The starting design was a nanobody of 124 residues, modelled against a thioredoxin-like fold domain-containing protein from Gammaproteobacteria. Both chains are numbered sequentially, without an antibody numbering scheme.

Target sequence: MKKITVYGSGCAACHKLKKLVENLIKENNVTAEVQYSDNFAEMAKLGILSVPAIAIDGQVKSSGSIPKRDEILKWLI

Starting nanobody: QVQLVESGGGLVQAGDSLTLSCAASGRTISTYILGWFRQHPGKEREFVASIYPGDGRTYYADSVKGRFTISRDDVKNMVYLQMNSLKPEDTAVYYCAAVKLRRGGPYGYYEIYWGQGTQVTVSS

Predicted starting complex, target first:
Amino acid sequence: MKKITVYGSGCAACHKLKKLVENLIKENNVTAEVQYSDNFAEMAKLGILSVPAIAIDGQVKSSGSIPKRDEILKWLI
Amino acid sequence: QVQLVESGGGLVQAGDSLTLSCAASGRTISTYILGWFRQHPGKEREFVASIYPGDGRTYYADSVKGRFTISRDDVKNMVYLQMNSLKPEDTAVYYCAAVKLRRGGPYGYYEIYWGQGTQVTVSS
């Protein structure tokens, strides 16, 4: 089971990425746990300074952009 | 632009306590997330502690939790780090940080203003 964290600040792109990840998980029947965090300390520990960001199993996959859906799917499957 | 100057570093023995101070100027700190980072020899800076504006919520790295306490005085424009039960592993240059969330259209980014650092050396 994958643990997915979307890091954000309440920005518009942050909400879009959270929704995109949730929809992709649902549409593809992925077994995953999804969390959203706006905690600067958590981001600082991972070296994240631009939001939205996405980490999967504690590894940062993207920051400062919304990845394409195909790219996100590659990380999930 | 906020400017930060740390003081209070020095050489101490394991088990000692030490208080770091950080004086801010140029801007009031009342809307900033404030923090302390440290850099061990040959390594990258790592997060130590943060304190939020408003509610004053604090967060700590696991390695210092229970031993270190961050505080802020928005009236005096000061940030503090109380370090108790110091260990040789705490030896590092300590940096005060002021953090502001900026907007880039629909995106966000954290802008960090750094002090120049203060050396803390803990001998066994």
């Amino acid at each position: 089971m994958k643990k997915i964290t979307v890091y954000g600040s309440g920005c518009a792109a942050c909400h879009k990425l959270k929704k995109l990840v949730e929809n992709l998980i649902k549409e593809n029947n992925v077994t995953a746990e999804v969390q959203y965090s706006d905690n600067f300390a958590e981001m600082a520990k991972l070296g994240i300074l631009s939001v939205p960001a996405i980490a999967i199993d504690g590894q940062v996959k993207s920051s400062g952009s919304i990845p394409k859906r195909d790219e996100i799917l590659k990380w999930l499957i | 632009q906020v400017q930060l100057v740390e003081s209070g570093g020095g050489l101490v023995q394991a088990g000692d306590s030490l208080t770091l101070s950080c004086a801010a100027s140029g801007r009031t700190i009342s809307t900033y997330i404030l923090g302390w980072f440290r850099q061990h020899p040959g390594k990258e800076r790592e997060f130590v502690a943060s304190i939020y504006p408003g509610d004053g919520r604090t967060y700590y790295a696991d390695s210092v939790k229970g031993r270190f306490t961050i505080s802020r005085d928005d009236v005096k424009n000061m940030v503090y780090l109380q370090m108790n039960s110091l260990k040789p592993e705490d030896t590092a240059v300590y940096y005060c940080a002021a953090v502001k969330l900026r907007r880039g259209g629909p995106y966000g980014y954290y802008e960090i203003y750094w002090g120049q650092g203060t050396q803390v050396t803990v001998s066994s």

The nanobody's CDR3 lay along the target's loops, making backbone hydrogen bonds to Leu49 and Val51, and to Ala12 and Ala13 in a neighbouring helix. The target's helix from Phe40 to Lys45 met side chains from all three CDRs and from framework residues Phe37 and Phe47. All structures and outcomes here were computed, and no affinity was measured. Each mutant was built on the running best, initially this design, and compared with it. Mutated residues always belong to the nanobody.

The first mutant had leucine in place of Tyr107, which rested on the target's Ala13, Pro52, Gly64 and Ser65, and lysine in place of Tyr110, which touched its Phe40, Met43 and Leu49. The pair was predicted to be strongly deleterious. No reliable complex emerged, perhaps because two rings were lost and a charge faced a nonpolar patch.

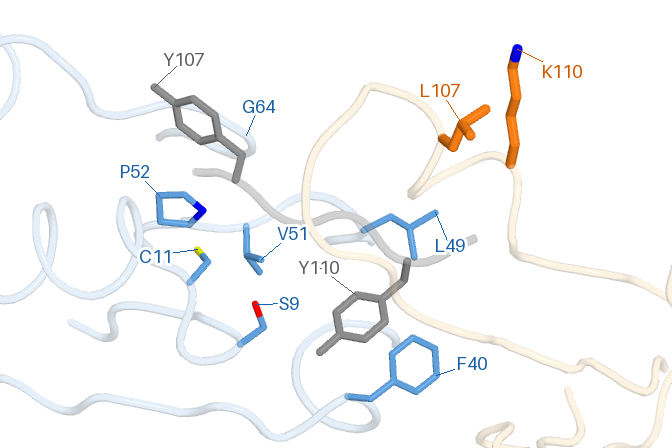
Leu107 and Lys110 (orange) overlaid on the earlier pose, with the old side chains in gray and target residues, including Phe40, Leu49 and Pro52, in blue. Throughout, dashed lines are the polar contacts of just the one model drawn; the description keeps to bonds found in a majority of the models.

The next mutant carried glycine in place of Asp55, which had no stable contact, alanine in place of Gly108, backbone-bonded to the target's Val51, and tyrosine in place of Ile112, which touched its Leu49. By the model it was more likely to bind, and it became the running best. Ala108 kept the bond, Gly55 made no stable contact, and Tyr112 reached both Leu49 and Phe40. The nanobody's Ser50 and Tyr52 also packed on Phe40, while Tyr110 lost its packing on Leu49. Fuller enclosure of Phe40 may explain the gain, though no mutation was isolated.

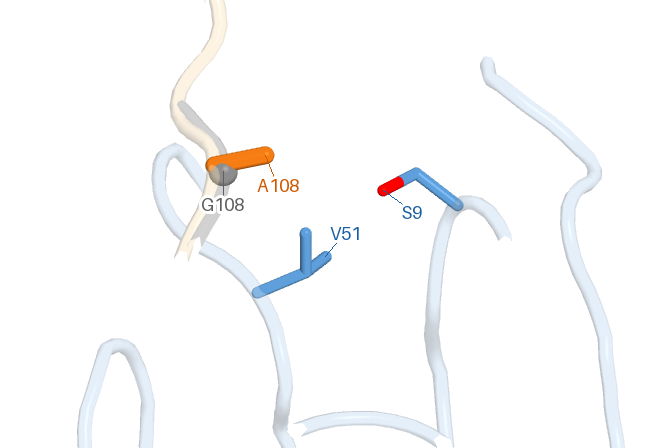
Alanine in place of Gly108, beside target Ser9 and Val51.

In CDR2, phenylalanine was put in place of Tyr52, which packed on the target's Phe40 and hydrogen-bonded to its backbone, and lysine in place of Tyr59, which lay against its Asn39 and Ala41. Predicted binding fell sharply. The placement became uncertain, possibly through losing a hydroxyl bond and a flat packing surface together.

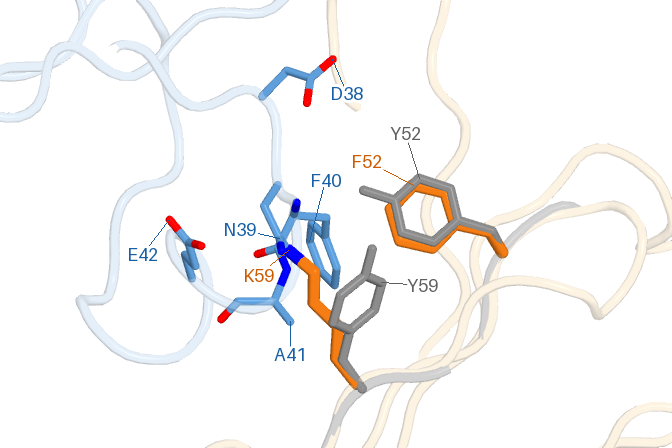
Phe52 and Lys59 overlaid on the earlier pose, near target Asn39, Phe40 and Ala41.

Leucine in place of Ile33, isoleucine in place of Val99 and phenylalanine in place of Tyr110 altered three residues that touched the target's Phe40. The model judged this mutant far less likely to bind and could not position it confidently. Each change was conservative, suggesting that the fit around Phe40 depends on shape as well as hydrophobicity.

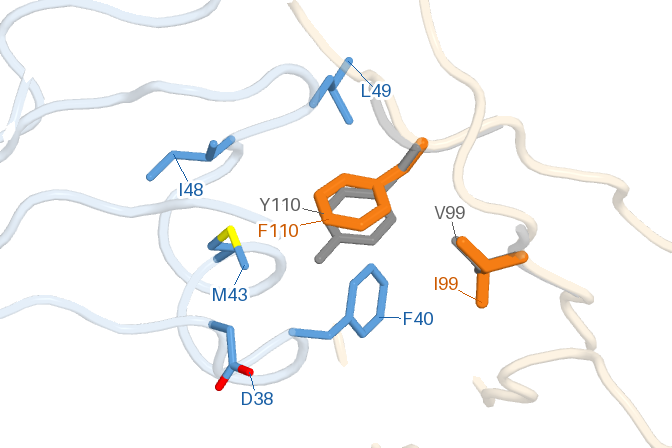
Phe110 and Ile99, with target Phe40, Met43 and Leu49.

Leucine in place of Pro106 and isoleucine in place of Ala108 changed residues backbone-bonded to the target's Ala13 and Val51, respectively. The predicted effect was severely deleterious. With no dependable structure, one can only suspect that losing proline's rigidity or adding a branched side chain disturbed the loop.

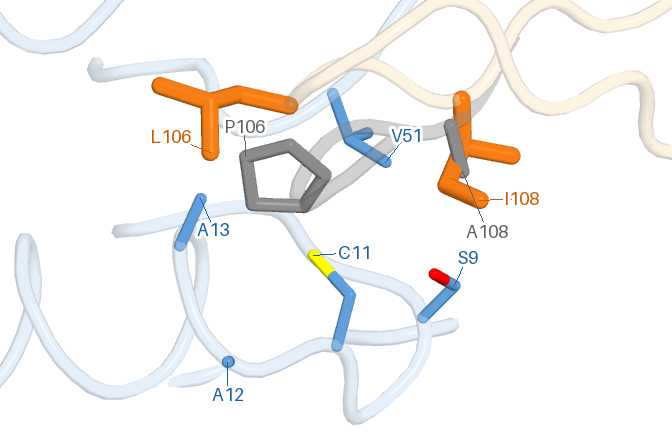
Leu106 and Ile108, near target Cys11, Ala13 and Val51.

Aspartate was then placed at both Tyr107, over the target's Pro52, and Tyr110, against its Phe40 and Met43. This mutant was much less likely to bind, by the model, and had no settled pose. Short carboxylates would cover these surfaces poorly and be costly to shield from water.

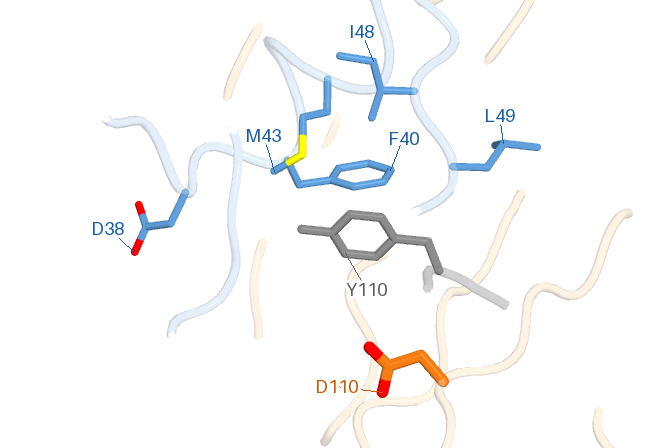
Asp110 overlaid on the earlier pose, near target Asp38, Phe40 and Met43.

Another mutant combined leucine in place of Tyr52, a hydrogen-bond partner of the target's Phe40, with phenylalanine in place of Ala108, bonded to its Val51. It was predicted to be deleterious. Leu52 made no lasting contact, whereas Phe108 kept the backbone bond and touched the target's Cys11. Tyr110 regained Leu49, but Leu101 left the target's Ser9 and Pro106 lost its bond to Ala13. A ring thus fitted at position 108, perhaps by displacing its neighbours.

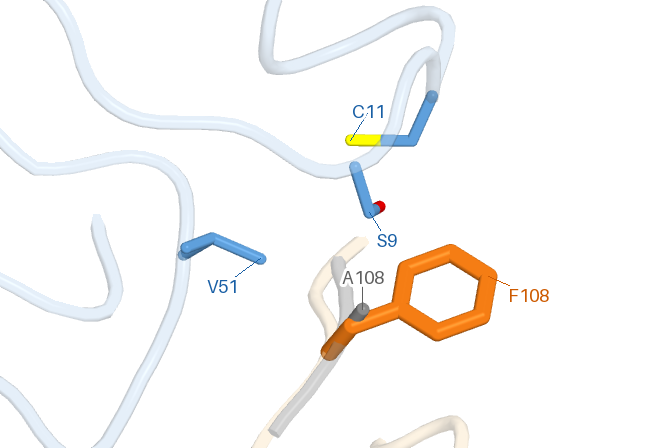
Phenylalanine in place of Ala108, beside target Ser9, Cys11 and Val51.

Tyrosine in place of Ile33, which touched the target's Phe40, was paired with isoleucine in place of Ala108, opposite its Val51. The model found a large loss and no trustworthy pose. Tyrosine may have crowded Phe40, while isoleucine's branching close to the backbone may have hindered pairing with Val51.

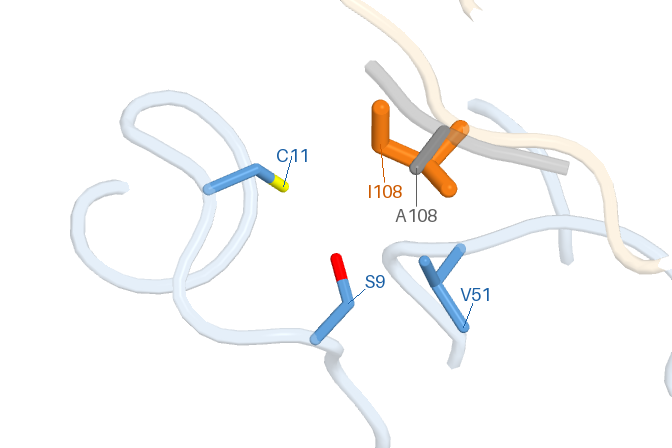
Isoleucine in place of Ala108, beside target Cys11 and Val51.

Phenylalanine in place of Tyr52, at the target's Phe40, was next joined by valine in place of Tyr109, which rested on the target's Ser50. Binding became far less likely in the model, with no convincing placement. The missing hydroxyl bond was an incomplete explanation, since the Leu52 mutant had kept a pose without it.

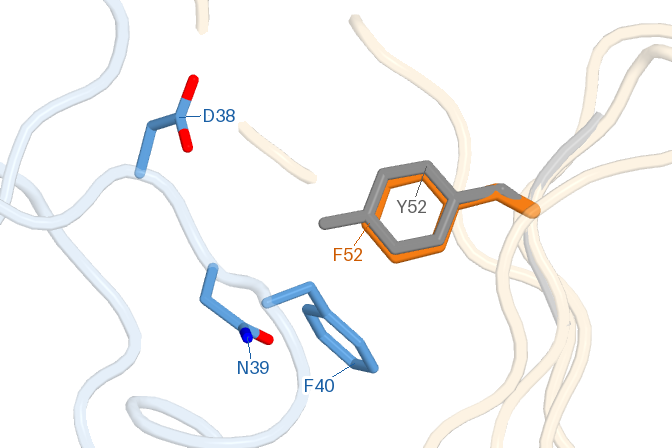
Phe52 overlaid on the earlier pose, near target Asp38, Asn39 and Phe40.

Within CDR3, phenylalanine in place of Tyr109, arginine in place of Tyr110 and isoleucine in place of Tyr112 changed the residues covering the target's Ser50, Phe40, Met43 and Leu49. The combination was predicted to be highly deleterious and gave no reliable complex. Isoleucine had been tolerated in the starting design, so the charged arginine was a plausible, unproven cause.

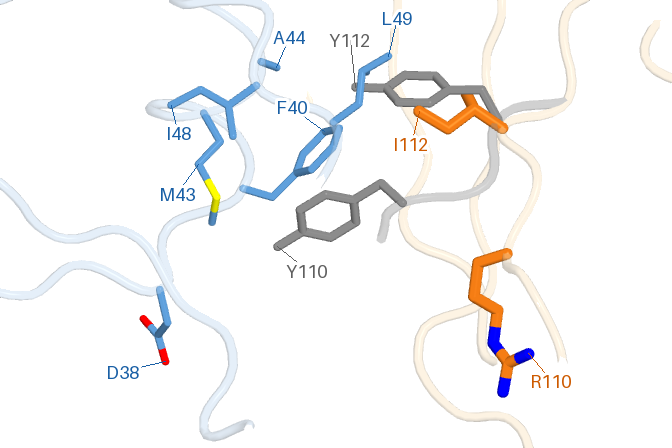
Arg110 and Ile112 overlaid on the earlier pose, near target Phe40, Met43 and Leu49.

Arginine in place of Tyr107, on the target's Pro52, accompanied glycine in place of Tyr112, on its Phe40 and Leu49. Predicted binding dropped steeply, and the pose was uncertain. Glycine offered nothing to pack with, and a flexible cation probably substituted poorly for a ring.

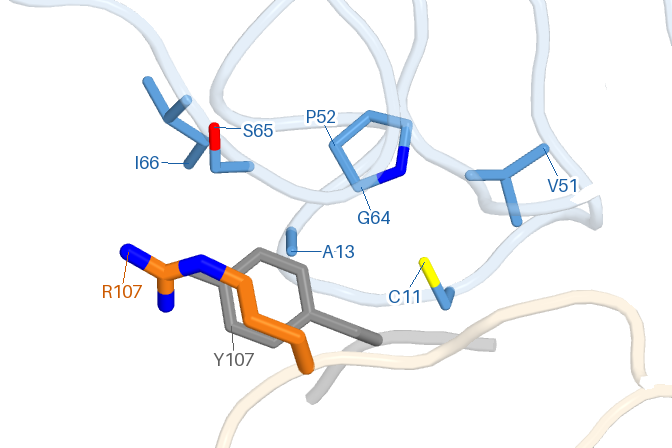
Arginine in place of Tyr107, near target Ala13, Pro52, Gly64 and Ser65.

Phenylalanine in place of Tyr52, glutamine in place of Tyr59 and glycine in place of Tyr110 altered residues touching the target's Asn39, Phe40, Ala41 and Met43. By the model, this mutant was far less likely to bind. It lacked a credible pose, presumably because so much packing against that helix was removed.

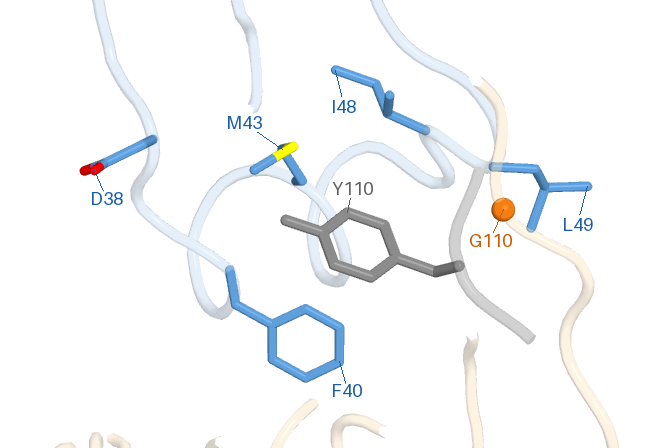
Glycine in place of Tyr110, near target Phe40, Met43 and Leu49.

Tryptophan in place of the nanobody's Ser50, which touched the target's Phe40, came with leucine in place of Pro106, bonded to its Ala13. The prediction was strongly deleterious, with no confident placement. An indole may not fit where serine sat, although Leu106 had also appeared in an earlier unfavorable mutant.

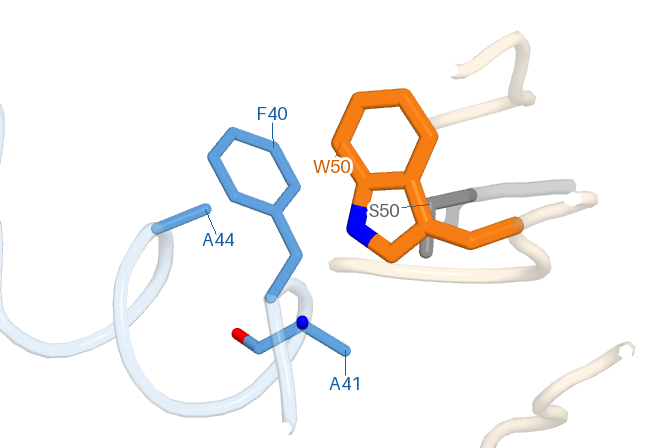
Tryptophan in place of nanobody Ser50, near target Phe40, Ala41 and Ala44.

Phenylalanine in place of Tyr107, over the target's Pro52, was combined with tryptophan in place of Tyr110, against its Phe40 and Met43. The pair was predicted to be beneficial and joined the running best. Phe107 kept all the tyrosine's contacts, suggesting that the hydroxyl was dispensable. Trp110 retained its contacts, including the backbone bond to the target's Leu49, and also packed on that residue. The broader ring probably covered the nonpolar patch more fully, though the mutations were not separated.

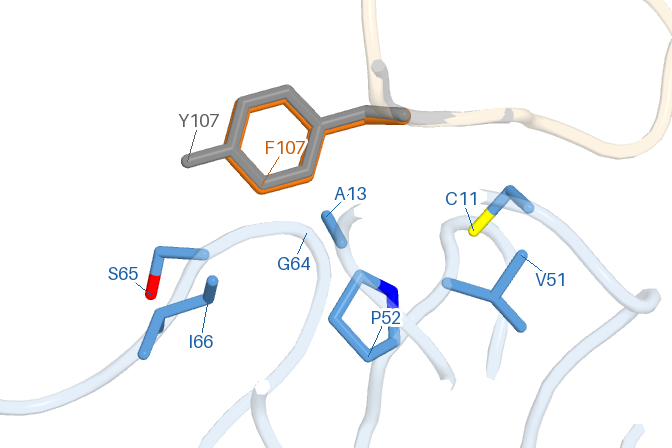
Phenylalanine in place of Tyr107, near target Ala13, Pro52, Gly64 and Ser65.

Serine in place of Gly54 and leucine in place of Gly104 changed loop residues without stable target contacts. This mutant was more likely to bind, by the model, and became the running best. Neither new residue engaged the target steadily, but Pro106 recovered its starting backbone bond to the target's Ala12. Replacing glycines may have stiffened the loops, but the contacts did not establish why the mutant improved.

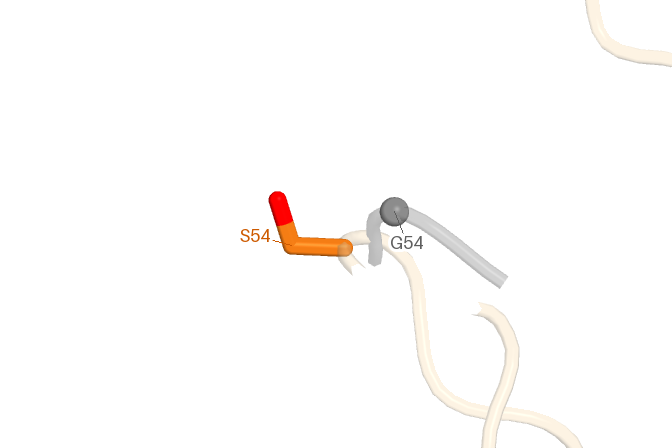
Serine in place of Gly54, with no target residue close enough to be drawn.

Valine in place of Tyr109, on the target's Ser50, was tried with tyrosine in place of Trp110, on its Phe40, Met43 and Leu49. The model rated binding less likely. Val109 only grazed the target's Leu49 and Ser50, and Tyr110 kept the backbone bond to Leu49 without packing on it. Reduced coverage of this loop was the likely cost.

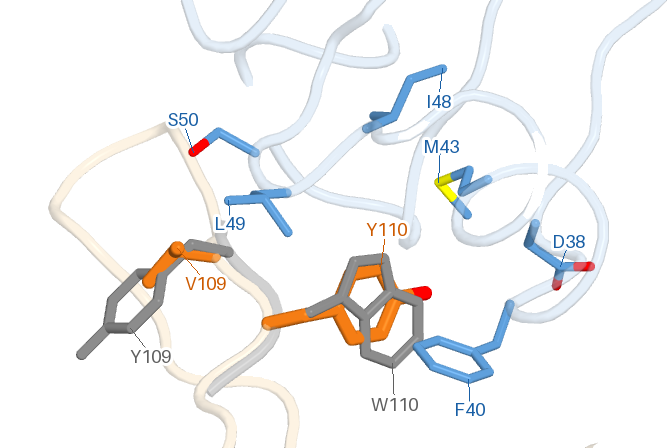
Val109 and Tyr110, near target Phe40, Met43, Leu49 and Ser50.

Tryptophan in place of Tyr52 and isoleucine in place of Trp110 changed two rings that touched the target's Phe40. They were predicted to be severely deleterious, leaving the pose unresolved. Tryptophan could not supply the hydroxyl, and isoleucine was probably too small to span the patch.

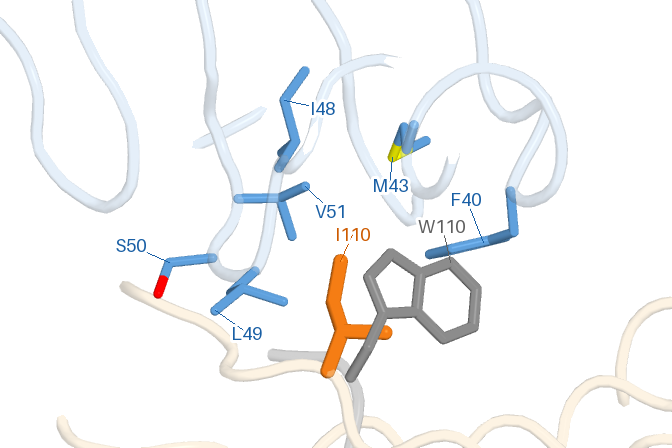
Isoleucine in place of Trp110, near target Phe40, Met43 and Leu49.

Isoleucine in place of the nanobody's Ser50, histidine in place of Leu101 and aspartate in place of Tyr109 altered contacts with the target's Phe40, Ser9 and Ser50, respectively. Modelled binding suffered greatly, and no reliable pose remained. Crowding beside Phe40 or lost packing along CDR3 could each have contributed.

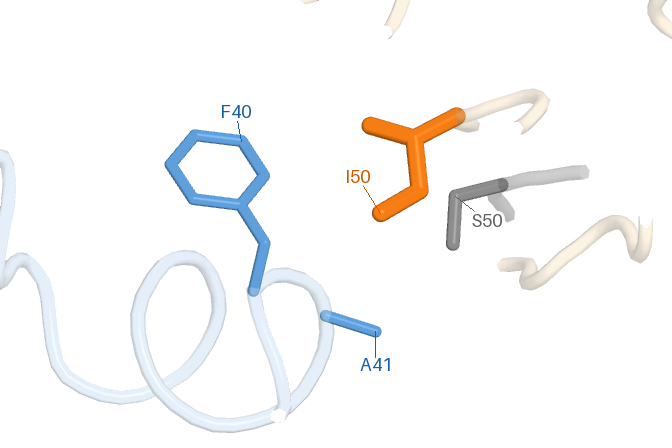
Isoleucine in place of nanobody Ser50, near target Phe40 and Ala41.

Asparagine was put in place of both Ala108, bonded to the target's Val51, and Tyr112, resting on its Phe40 and Leu49. The model made this mutant much less likely to bind and could not place it securely. Polar amides probably suited these largely nonpolar surroundings poorly.

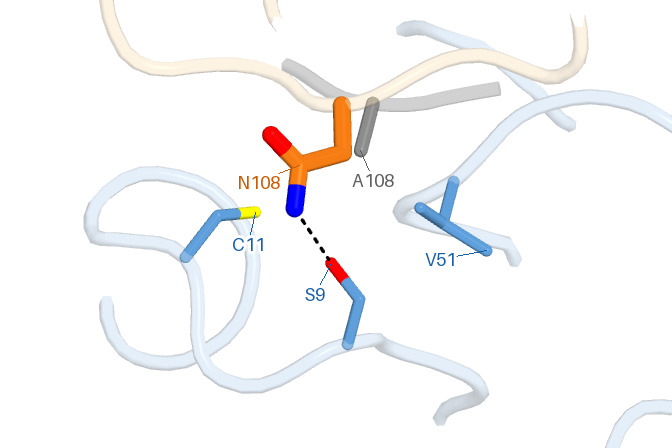
Asparagine in place of Ala108, beside target Ser9, Cys11 and Val51.

The best design overall differed from the start by Ser54, Gly55, Leu104, Phe107, Ala108, Trp110 and Tyr112. It was predicted to be far more likely to bind, with a confidently modelled interface that also included a bond from the backbone of framework Tyr60 to the target's Lys45.

Final nanobody: QVQLVESGGGLVQAGDSLTLSCAASGRTISTYILGWFRQHPGKEREFVASIYPSGGRTYYADSVKGRFTISRDDVKNMVYLQMNSLKPEDTAVYYCAAVKLRRLGPFAYWEYYWGQGTQVTVSS

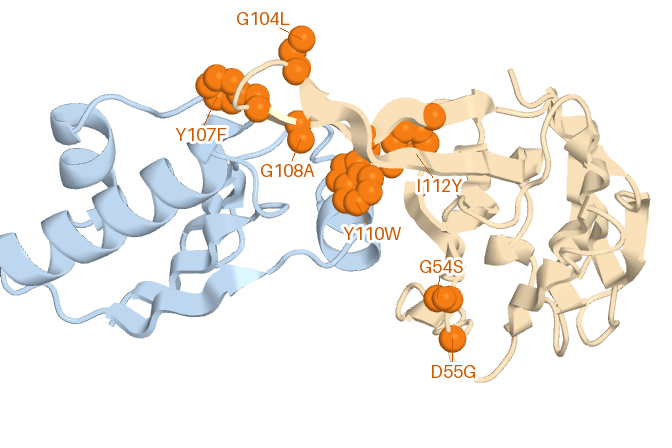
The final complex, with the target pale blue, the nanobody pale orange and the side chains that differ from the start as orange spheres.

The predictions favored a binder that enclosed the target's Phe40 while pairing its CDR3 backbone, at positions 106, 108 and 110, with the target's Ala12, Ala13, Val51 and Leu49. On the nanobody, the favored side chains were tryptophan at 110 and tyrosine at 112 over the nonpolar patch, an aromatic ring at 107 over the target's Pro52, and tyrosine at 109. Proline at 106 and a small alanine at 108 suited the backbone pairing. Ile33, Ser50, Val99 and the hydrogen-bonding Tyr52 were best retained around the target's Phe40, with Tyr59, Phe37 and Phe47 along the same helix. The predictions disfavored charged or small residues in place of the CDR3 rings, added bulk at nanobody positions 33, 50 and 108, and every replacement tried for Tyr52. Because mutations always came in groups, these preferences remained inferences about individual positions.